# Substitutions in a minibinder against a Dialister MaoC family dehydratase

The starting design was a helical minibinder of 63 residues that lay against its target, a MaoC family dehydratase from Dialister, mainly through its third and fourth helices. All structures and effects on binding described here were computed rather than measured.

Target sequence, possibly one domain of the protein: MHAIIQSLCSLWQSSWQGMVMGELKYRKGSGGSGPYRVSASGRRIVRVSAVSPSGERMDLMLFPAAGFAVGGRKAEGGVYWHTFSADEVRQYSASVGDHNEIHQTESPIVSGFQIAEAMEGLEGKQDFRIRFHYPVRSGEAVSLRSEGKTVSGMTDVLCFVWEAL

Starting binder sequence: MNIKEIYKKLRKYFKSLIKKKNEEEYEKISEDEIREIVLFTIEWFKDKEGNLEDMYKFLKFLV

Predicted starting complex, target first:
């Protein structure tokens, strides 16, 4: 999925700067050829859809980062997974061409793209949806809890839910 | 409180926020955009077990 993320980032509109994703949905391709296709709609909540030459599809829902940490559901019972360092976040952002300012700070928010690729490493290539409920900041210990077809990612609060489709 | 009541409260509140900030936009914004924003807010905070106060606060950031 790295290549479809790179393509999305290369077509990133300036009006999406400072936005976070609330949802990422991925569909694996069946092979083939064709151009990258990207479409978007909305302005306060932006929906982006991309289709790769091989028929991979990625759908995003974006909203202003200021609203991301509203609320929070306490979470526990996970097994330690990973701590994303600030350098790791910045290196990942550079590797995909992600210039979103929220990943350029001294203590950046971890990209939903980075979480999605890391989860692909754990769960293998499949169709999935991630809902992002709270920011994961660099330096925070992330734990995972699996339950059926879902994997919940947490700090002391629920941060994301990965679901096989 | 049921989903229909929550929807009505959020719709009214969001429209009032837009009107306060930009009266010209208040008259131009489509009901489809308002519906999308309100339904997303309900769904997103349902997964977070958020309350109505959380939803109001979130809507303020979208204006």
């Amino acid at each position: 999925m790295h290549a479809i993320i790179q393509s999305l980032c290369s077509l990133w509109q300036s009006s999406w700067q400072g936005m976070v994703m609330g949802e990422l949905k991925y569909r694996k391709g069946s092979g083939g050829s064709g151009p990258y296709r990207v479409s978007a709609s909305g302005r306060r909540i932006v929906r982006v859809s991309a289709v790769s030459p091989s028929g991979e599809r990625m759908d995003l829902m974006l909203f202003p980062a200021a609203g991301f940490a509203v609320g929070g559901r306490k979470a526990e019972g996970g097994v330690y997974w990973h701590t994303f360092s600030a350098d790791e976040v910045r290196q990942y952002s550079a590797s995909v061409g992600d210039h979103n300012e929220i990943h350029q700070t001294e203590s950046p928010i971890v990209s939903g793209f980075q979480i999605a690729e890391a989860m692909e490493g754990l769960e293998g290539k499949q169709d999935f949806r991630i809902r992002f409920h709270y920011p994961v900041r660099s330096g925070e210990a992330v734990s995972l809890r699996s339950e059926g077809k879902t994997v919940s990612g947490m700090t002391d609060v629920l941060c994301f839910v990965w679901e096989a489709l | 409180m049921n989903i229909k009541e929550i929807y009505k409260k959020l719709r009214k509140y969001f429209k009032s926020l837009i009107k306060k900030k930009n009266e010209e936009e208040y008259e131009k914004i489509s009901e489809d955009e308002i519906r999308e924003i309100v339904l997303f807010t309900i769904e997103w905070f349902k997964d977070k077990e958020g309350n109505l106060e959380d939803m109001y606060k979130f809507l303020k950031f979208l204006v």

Binder residues I37, F40, W44, F45, F58, F61 and L62 covered a largely nonpolar surface that included target I45, M61, F63, P64, F68 and V70. Around it, acidic side chains met the target's arginines: binder E25 and E33 paired with R43 and R44, E36 with R47, E43 and D47 with R131, and E49 with R73.

## I37L and K48R

With I37L and K48R, both in helix 3, the predicted affinity fell. Binder L37 still lay against target R44 and I45. R48 stayed beside target H133 but hydrogen-bonded to that residue and the F132 backbone, whereas lysine had reached the backbones of V70 and H133. Binder F61 and L62 also lost some packing. Neither substitution could be blamed alone, and both were dropped.

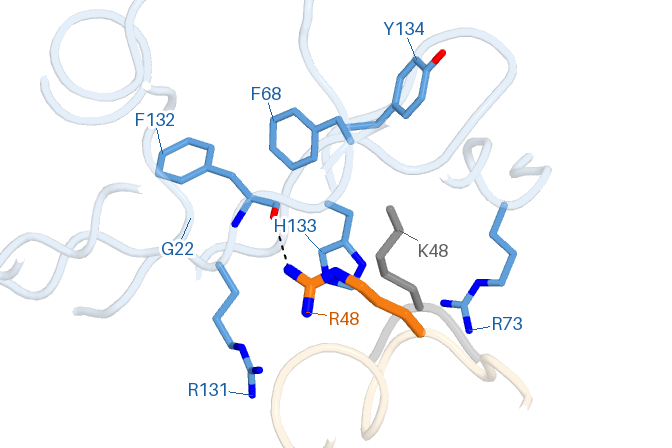
K48R near target R73, F132 and H133, with the old side chain in gray, the new one in orange and target residues in blue. Each close-up shows one of several predicted models, with close polar atoms joined by dashes; only those that persist from model to model count as bonds in the text.

## I34V

The I34V mutant and the starting design were about equivalent in predicted binding. Neither isoleucine nor valine made lasting contact with the target from this helix 3 position, which probably explains why removing a methyl group mattered so little. The starting design remained the best so far.

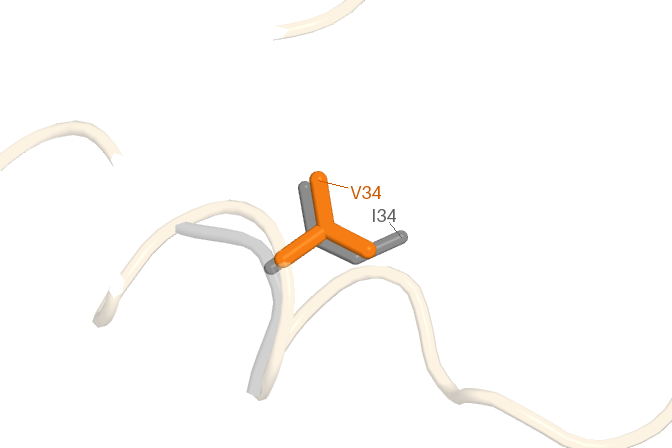
I34V, with no target residue near enough to be drawn.

## I37T

Under I37T, modelled binding was far worse. The mutant could not be placed reliably on the target, so its contacts were unknown. Isoleucine had rested against target R44 and I45, and the smaller, polar threonine was presumably a poor partner for their hydrocarbon surfaces. I37 was retained.

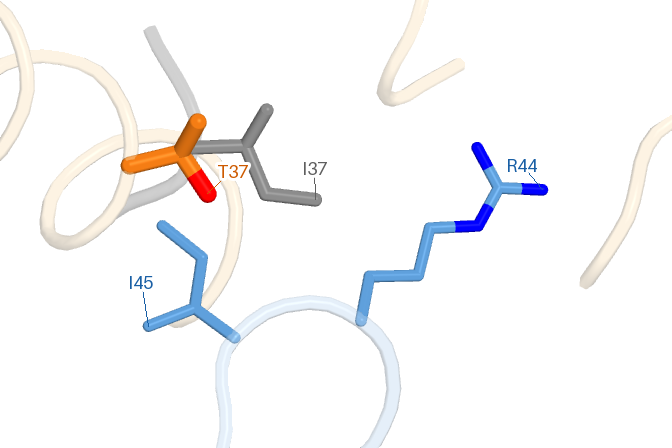
I37T with target R44 and I45.

## D47N and D54I

With D47N and D54I, the computed affinity dropped. In helix 3, D47 had formed a salt bridge with target R131 and touched H133, and the neutral asparagine did neither. In helix 4, D54 had only grazed target V70 and G71, and isoleucine found no stable contact. The lost charge pair was a plausible cause, although the substitutions were not tested separately. Neither was kept.

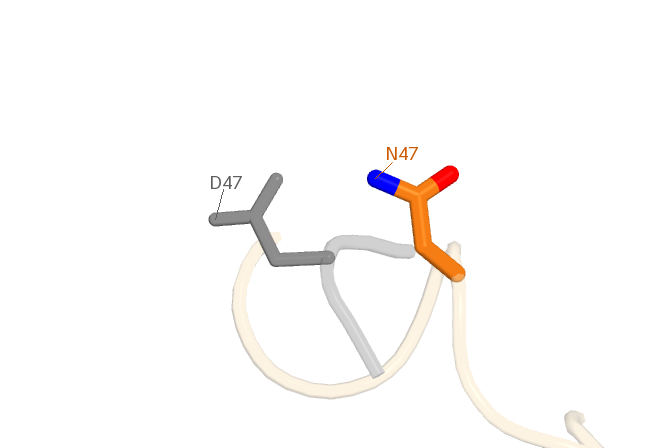
D47N, with the old binder laid onto the new pose and no target residue near enough to be drawn.

## I37M

Compared with the starting design, I37M was predicted to bind more weakly. Methionine still reached target R44 and I45, but more distant contacts disappeared, including the salt bridge from binder E49 to target R73. The local contacts did not explain the decline. Together with the leucine and threonine mutants, it suggested that the site favored both the branched shape and the nonpolar character of isoleucine, which stayed in place.

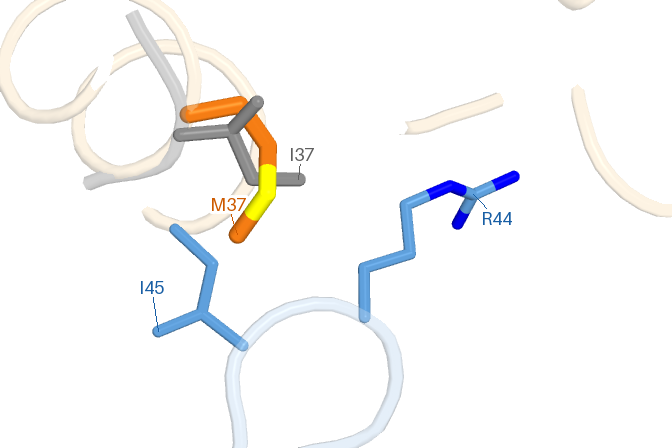
I37M beside target R44 and I45.

## E49L

Under E49L, predicted binding was much worse. The glutamate, in the loop after helix 3, had lain against target R73 and formed a salt bridge with it. Leucine cannot pair with that charge, but no trustworthy arrangement of the complex emerged, so the cause remained uncertain. The substitution was discarded.

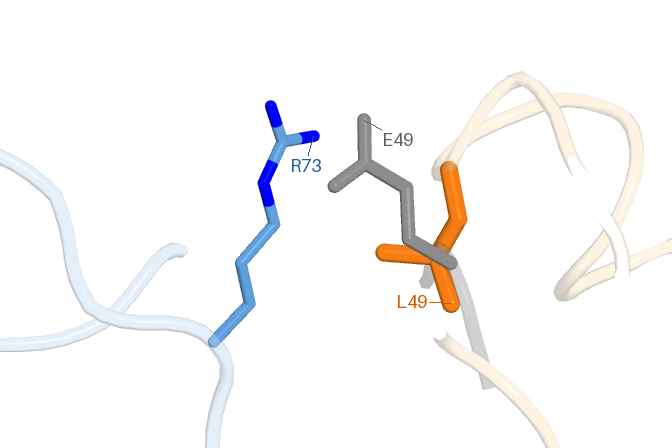
E49L with target R73.

## K48L

With K48L, the predicted affinity rose sharply. At the end of helix 3, lysine had touched target H133 and hydrogen-bonded to the backbones of V70 and H133. Leucine gave up those bonds, packed against both R73 and H133, and used its own backbone to hydrogen-bond to R73. Binder W44 also gained a hydrogen bond to the backbone of target G22 and contact with V70 and R131.

A nonpolar side chain probably suited this arginine-rich region better than another positive charge did. Binder E49 lost its hold on target R73, so that salt bridge was dispensable in this setting. The mutant became the best design so far.

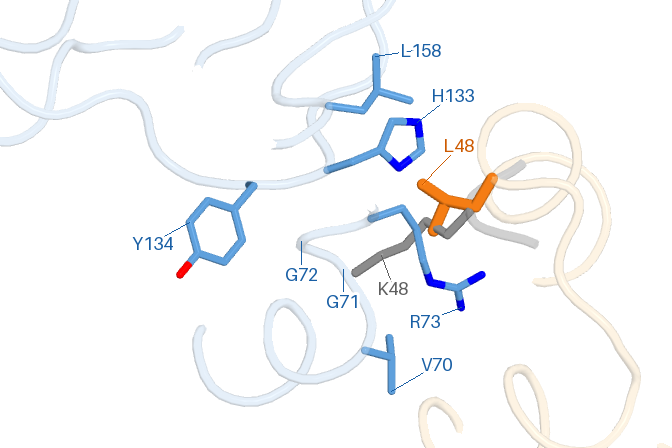
K48L among target V70, R73, H133 and L158.

## D47P and L48R

Against the best design so far, the mutant with D47P and L48R was far weaker in modelled binding. Proline lost the aspartate's salt bridge to target R131, its hydrogen bond to H133 and its packing against H133 and V161. R48 kept contact with target H133 and bonded to the G71 backbone, but left R73. Proline may also have distorted the helix, and arginine brought positive charge back. Their effects could not be separated, and both were rejected.

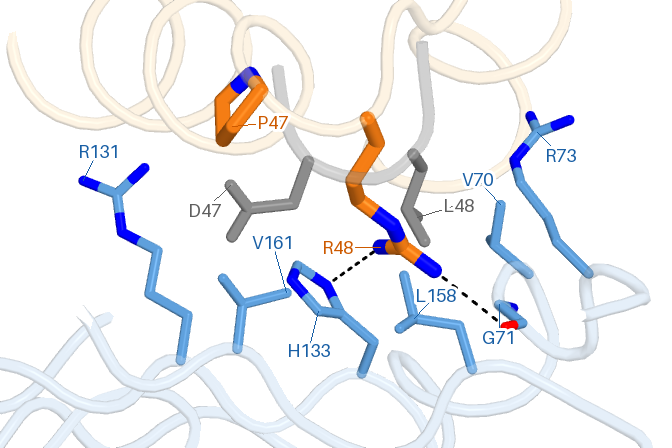
D47P and L48R near target G71, R73, R131, H133 and V161.

## W44F

Under W44F, computed binding was worse. From helix 3, tryptophan had hydrogen-bonded to the backbones of target G22 and F132 while touching F63, F68, V70, R131, F132 and H133. Phenylalanine preserved only the contacts with F63, F68 and H133. Its smaller ring, which lacks a hydrogen-bond donor, apparently filled the site less well, and W44 was kept.

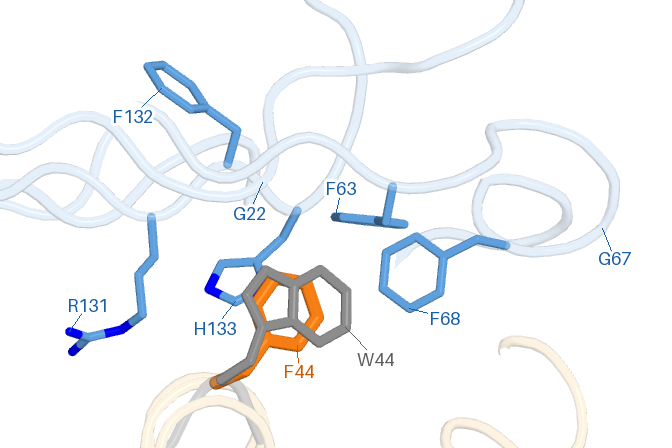
W44F among target G22, F63, F68, F132 and H133.

## I34V and F61I

With I34V and F61I, the predicted affinity increased. Position 34 again made no lasting contact. In helix 4, F61 had covered target A66, G67, A69 and V70, whereas isoleucine touched only A66 and G67, and binder W44 also lost contact with V70.

Because I34V alone had been neutral earlier, F61I was the likelier source of the gain. The reduced contacts did not explain it, although a compact side chain may have sat more easily against these small target residues. Both substitutions joined K48L in the best design so far.

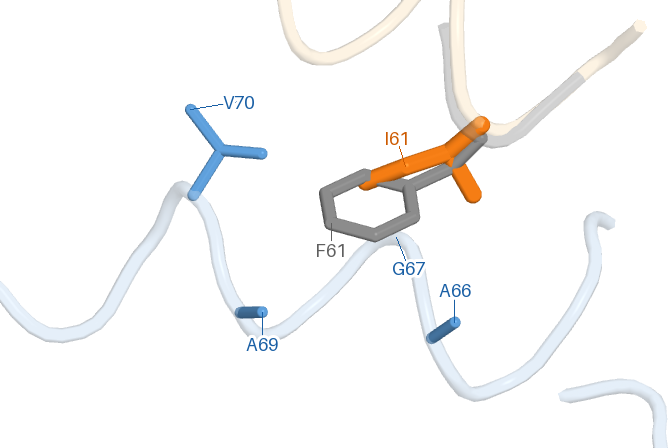
F61I beside target A66, G67, A69 and V70.

## W44F revisited

Relative to this updated design, W44F was predicted to bind far more weakly. Phenylalanine again lost the hydrogen bonds to the backbones of target G22 and F132, along with packing against R131 and F132. The salt bridge between binder D54 and target R73 also disappeared. A decline in both backgrounds supported the inference that an aromatic ring alone was not enough here, and tryptophan stayed.

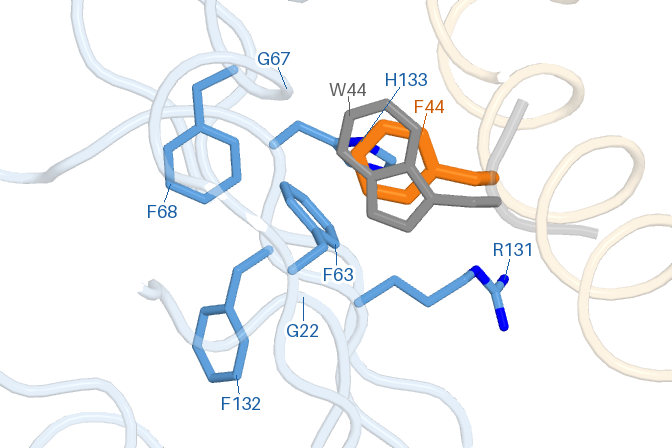
W44F with target G22, F63, F68, R131, F132 and H133.

## F45M and G50L

Under F45M and G50L, modelled binding worsened. Methionine in helix 3 touched target V70 as phenylalanine had, while leucine in the following loop only brushed V70 and R73, adding little to the glycine's marginal contact with R73. Binder K57 left target V70, and the backbone of binder E43 lost its hydrogen bond to R131. Losing either the rigid ring or the glycine's backbone freedom could have been responsible. Neither substitution was carried forward.

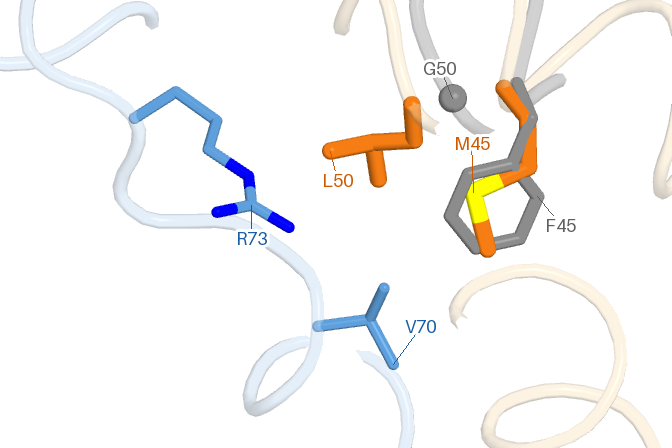
F45M and G50L near target V70 and R73.

## F14H and E25H

With F14H and E25H, the computed affinity fell steeply. F14 in helix 1 had rested on target R44, and E25 in helix 2 had formed salt bridges with R43 and R44. Neither histidine held a stable contact, and binder I37 and F40 lost their packing against target R44 and I45, respectively. Polar and mostly uncharged, histidine probably replaced neither residue well, though the share of each substitution was unknown. The pair was dropped.

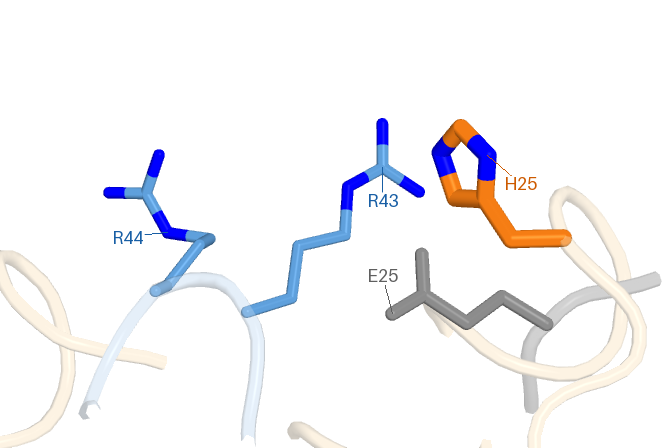
E25H with target R43 and R44.

## I37M and F45W

The mutant carrying I37M and F45W was weaker in predicted binding than the best design so far. M37 kept target I45 but exchanged R44 for M61, while the larger W45 found no partner beyond V70. Binder E25 lost its salt bridges to target R43 and R44. The result agreed with the earlier cost of I37M alone and left the effect of F45W unresolved. Neither was adopted.

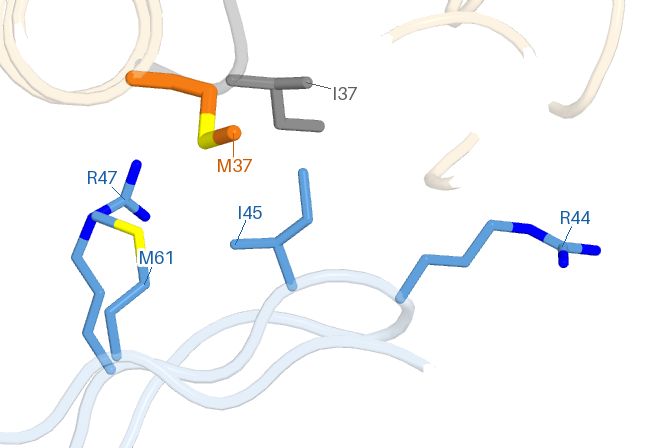
I37M among target R44, I45, R47 and M61.

## I61S

Under I61S, binding was predicted to be far worse. Serine touched target A66 but no longer G67, and binder I37 and F40 lost contact with target R44 and I45. Taken with the F61I mutant, this suggested that the position favored moderate nonpolar bulk, which a small polar side chain could not supply. I61 was retained.

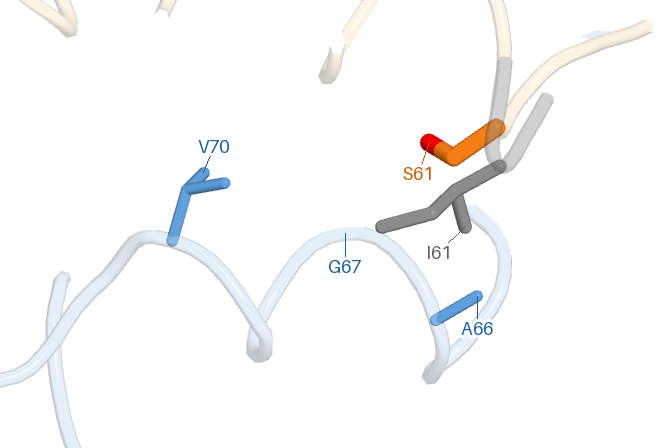
I61S beside target A66, G67 and V70.

## E43D

With E43D, the predicted affinity stayed about where it was. The shorter acid in helix 3 kept the salt bridge to target R131 and added one to R129, but lost the hydrogen bond from its own backbone to R131 and lay near the like charge of target E23. These changes may have offset one another, and E43 was left in place.

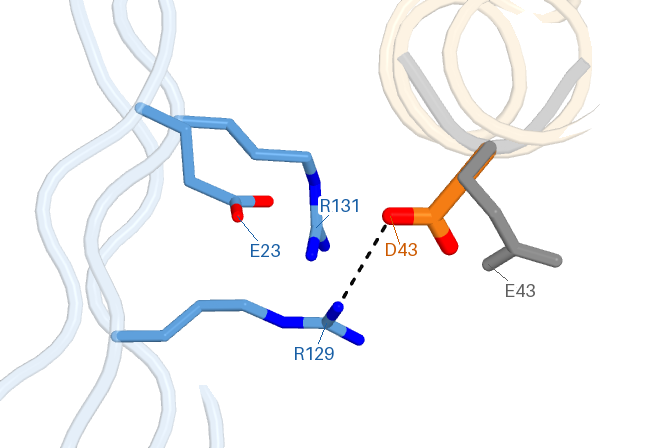
E43D near target E23, R129 and R131.

## The final design and the target's preferences

The best design overall carried I34V, K48L and F61I. It was predicted to bind far better than the starting design, and its interface was modelled with confidence.

Final binder sequence: MNIKEIYKKLRKYFKSLIKKKNEEEYEKISEDEVREIVLFTIEWFKDLEGNLEDMYKFLKILV

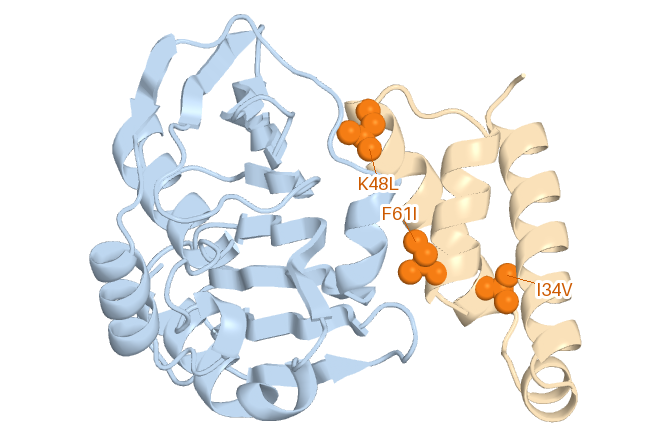
The whole final complex, with the target in pale blue, the binder in pale orange and the side chains changed by I34V, K48L and F61I as orange spheres.

The predictions favored a nonpolar core on binder helices 3 and 4. It was best served by isoleucine at 37 against target R44 and I45, tryptophan at 44 for aromatic packing and hydrogen bonds to the target backbone, leucine at 48 against R73 and H133, and probably isoleucine at 61 over A66 and G67. Binder F40, F58 and L62 completed this surface but were never varied, and F14 and F45 were changed only alongside other residues.

Around the core, the favored design set acids against the target's arginines: binder E25 with R43 and R44, E36 with R47, E43 and D47 with R131, and D54 with R73. Either acid served at binder position 43, and position 34 tolerated valine. The predictions argued against small polar residues at 37 or 61, methionine at 37, phenylalanine at 44, a positive charge at 48 and, at least in the starting design, leucine at 49. Mutants that removed the acid at 25 or 47 also fared poorly, though always in combination with another substitution.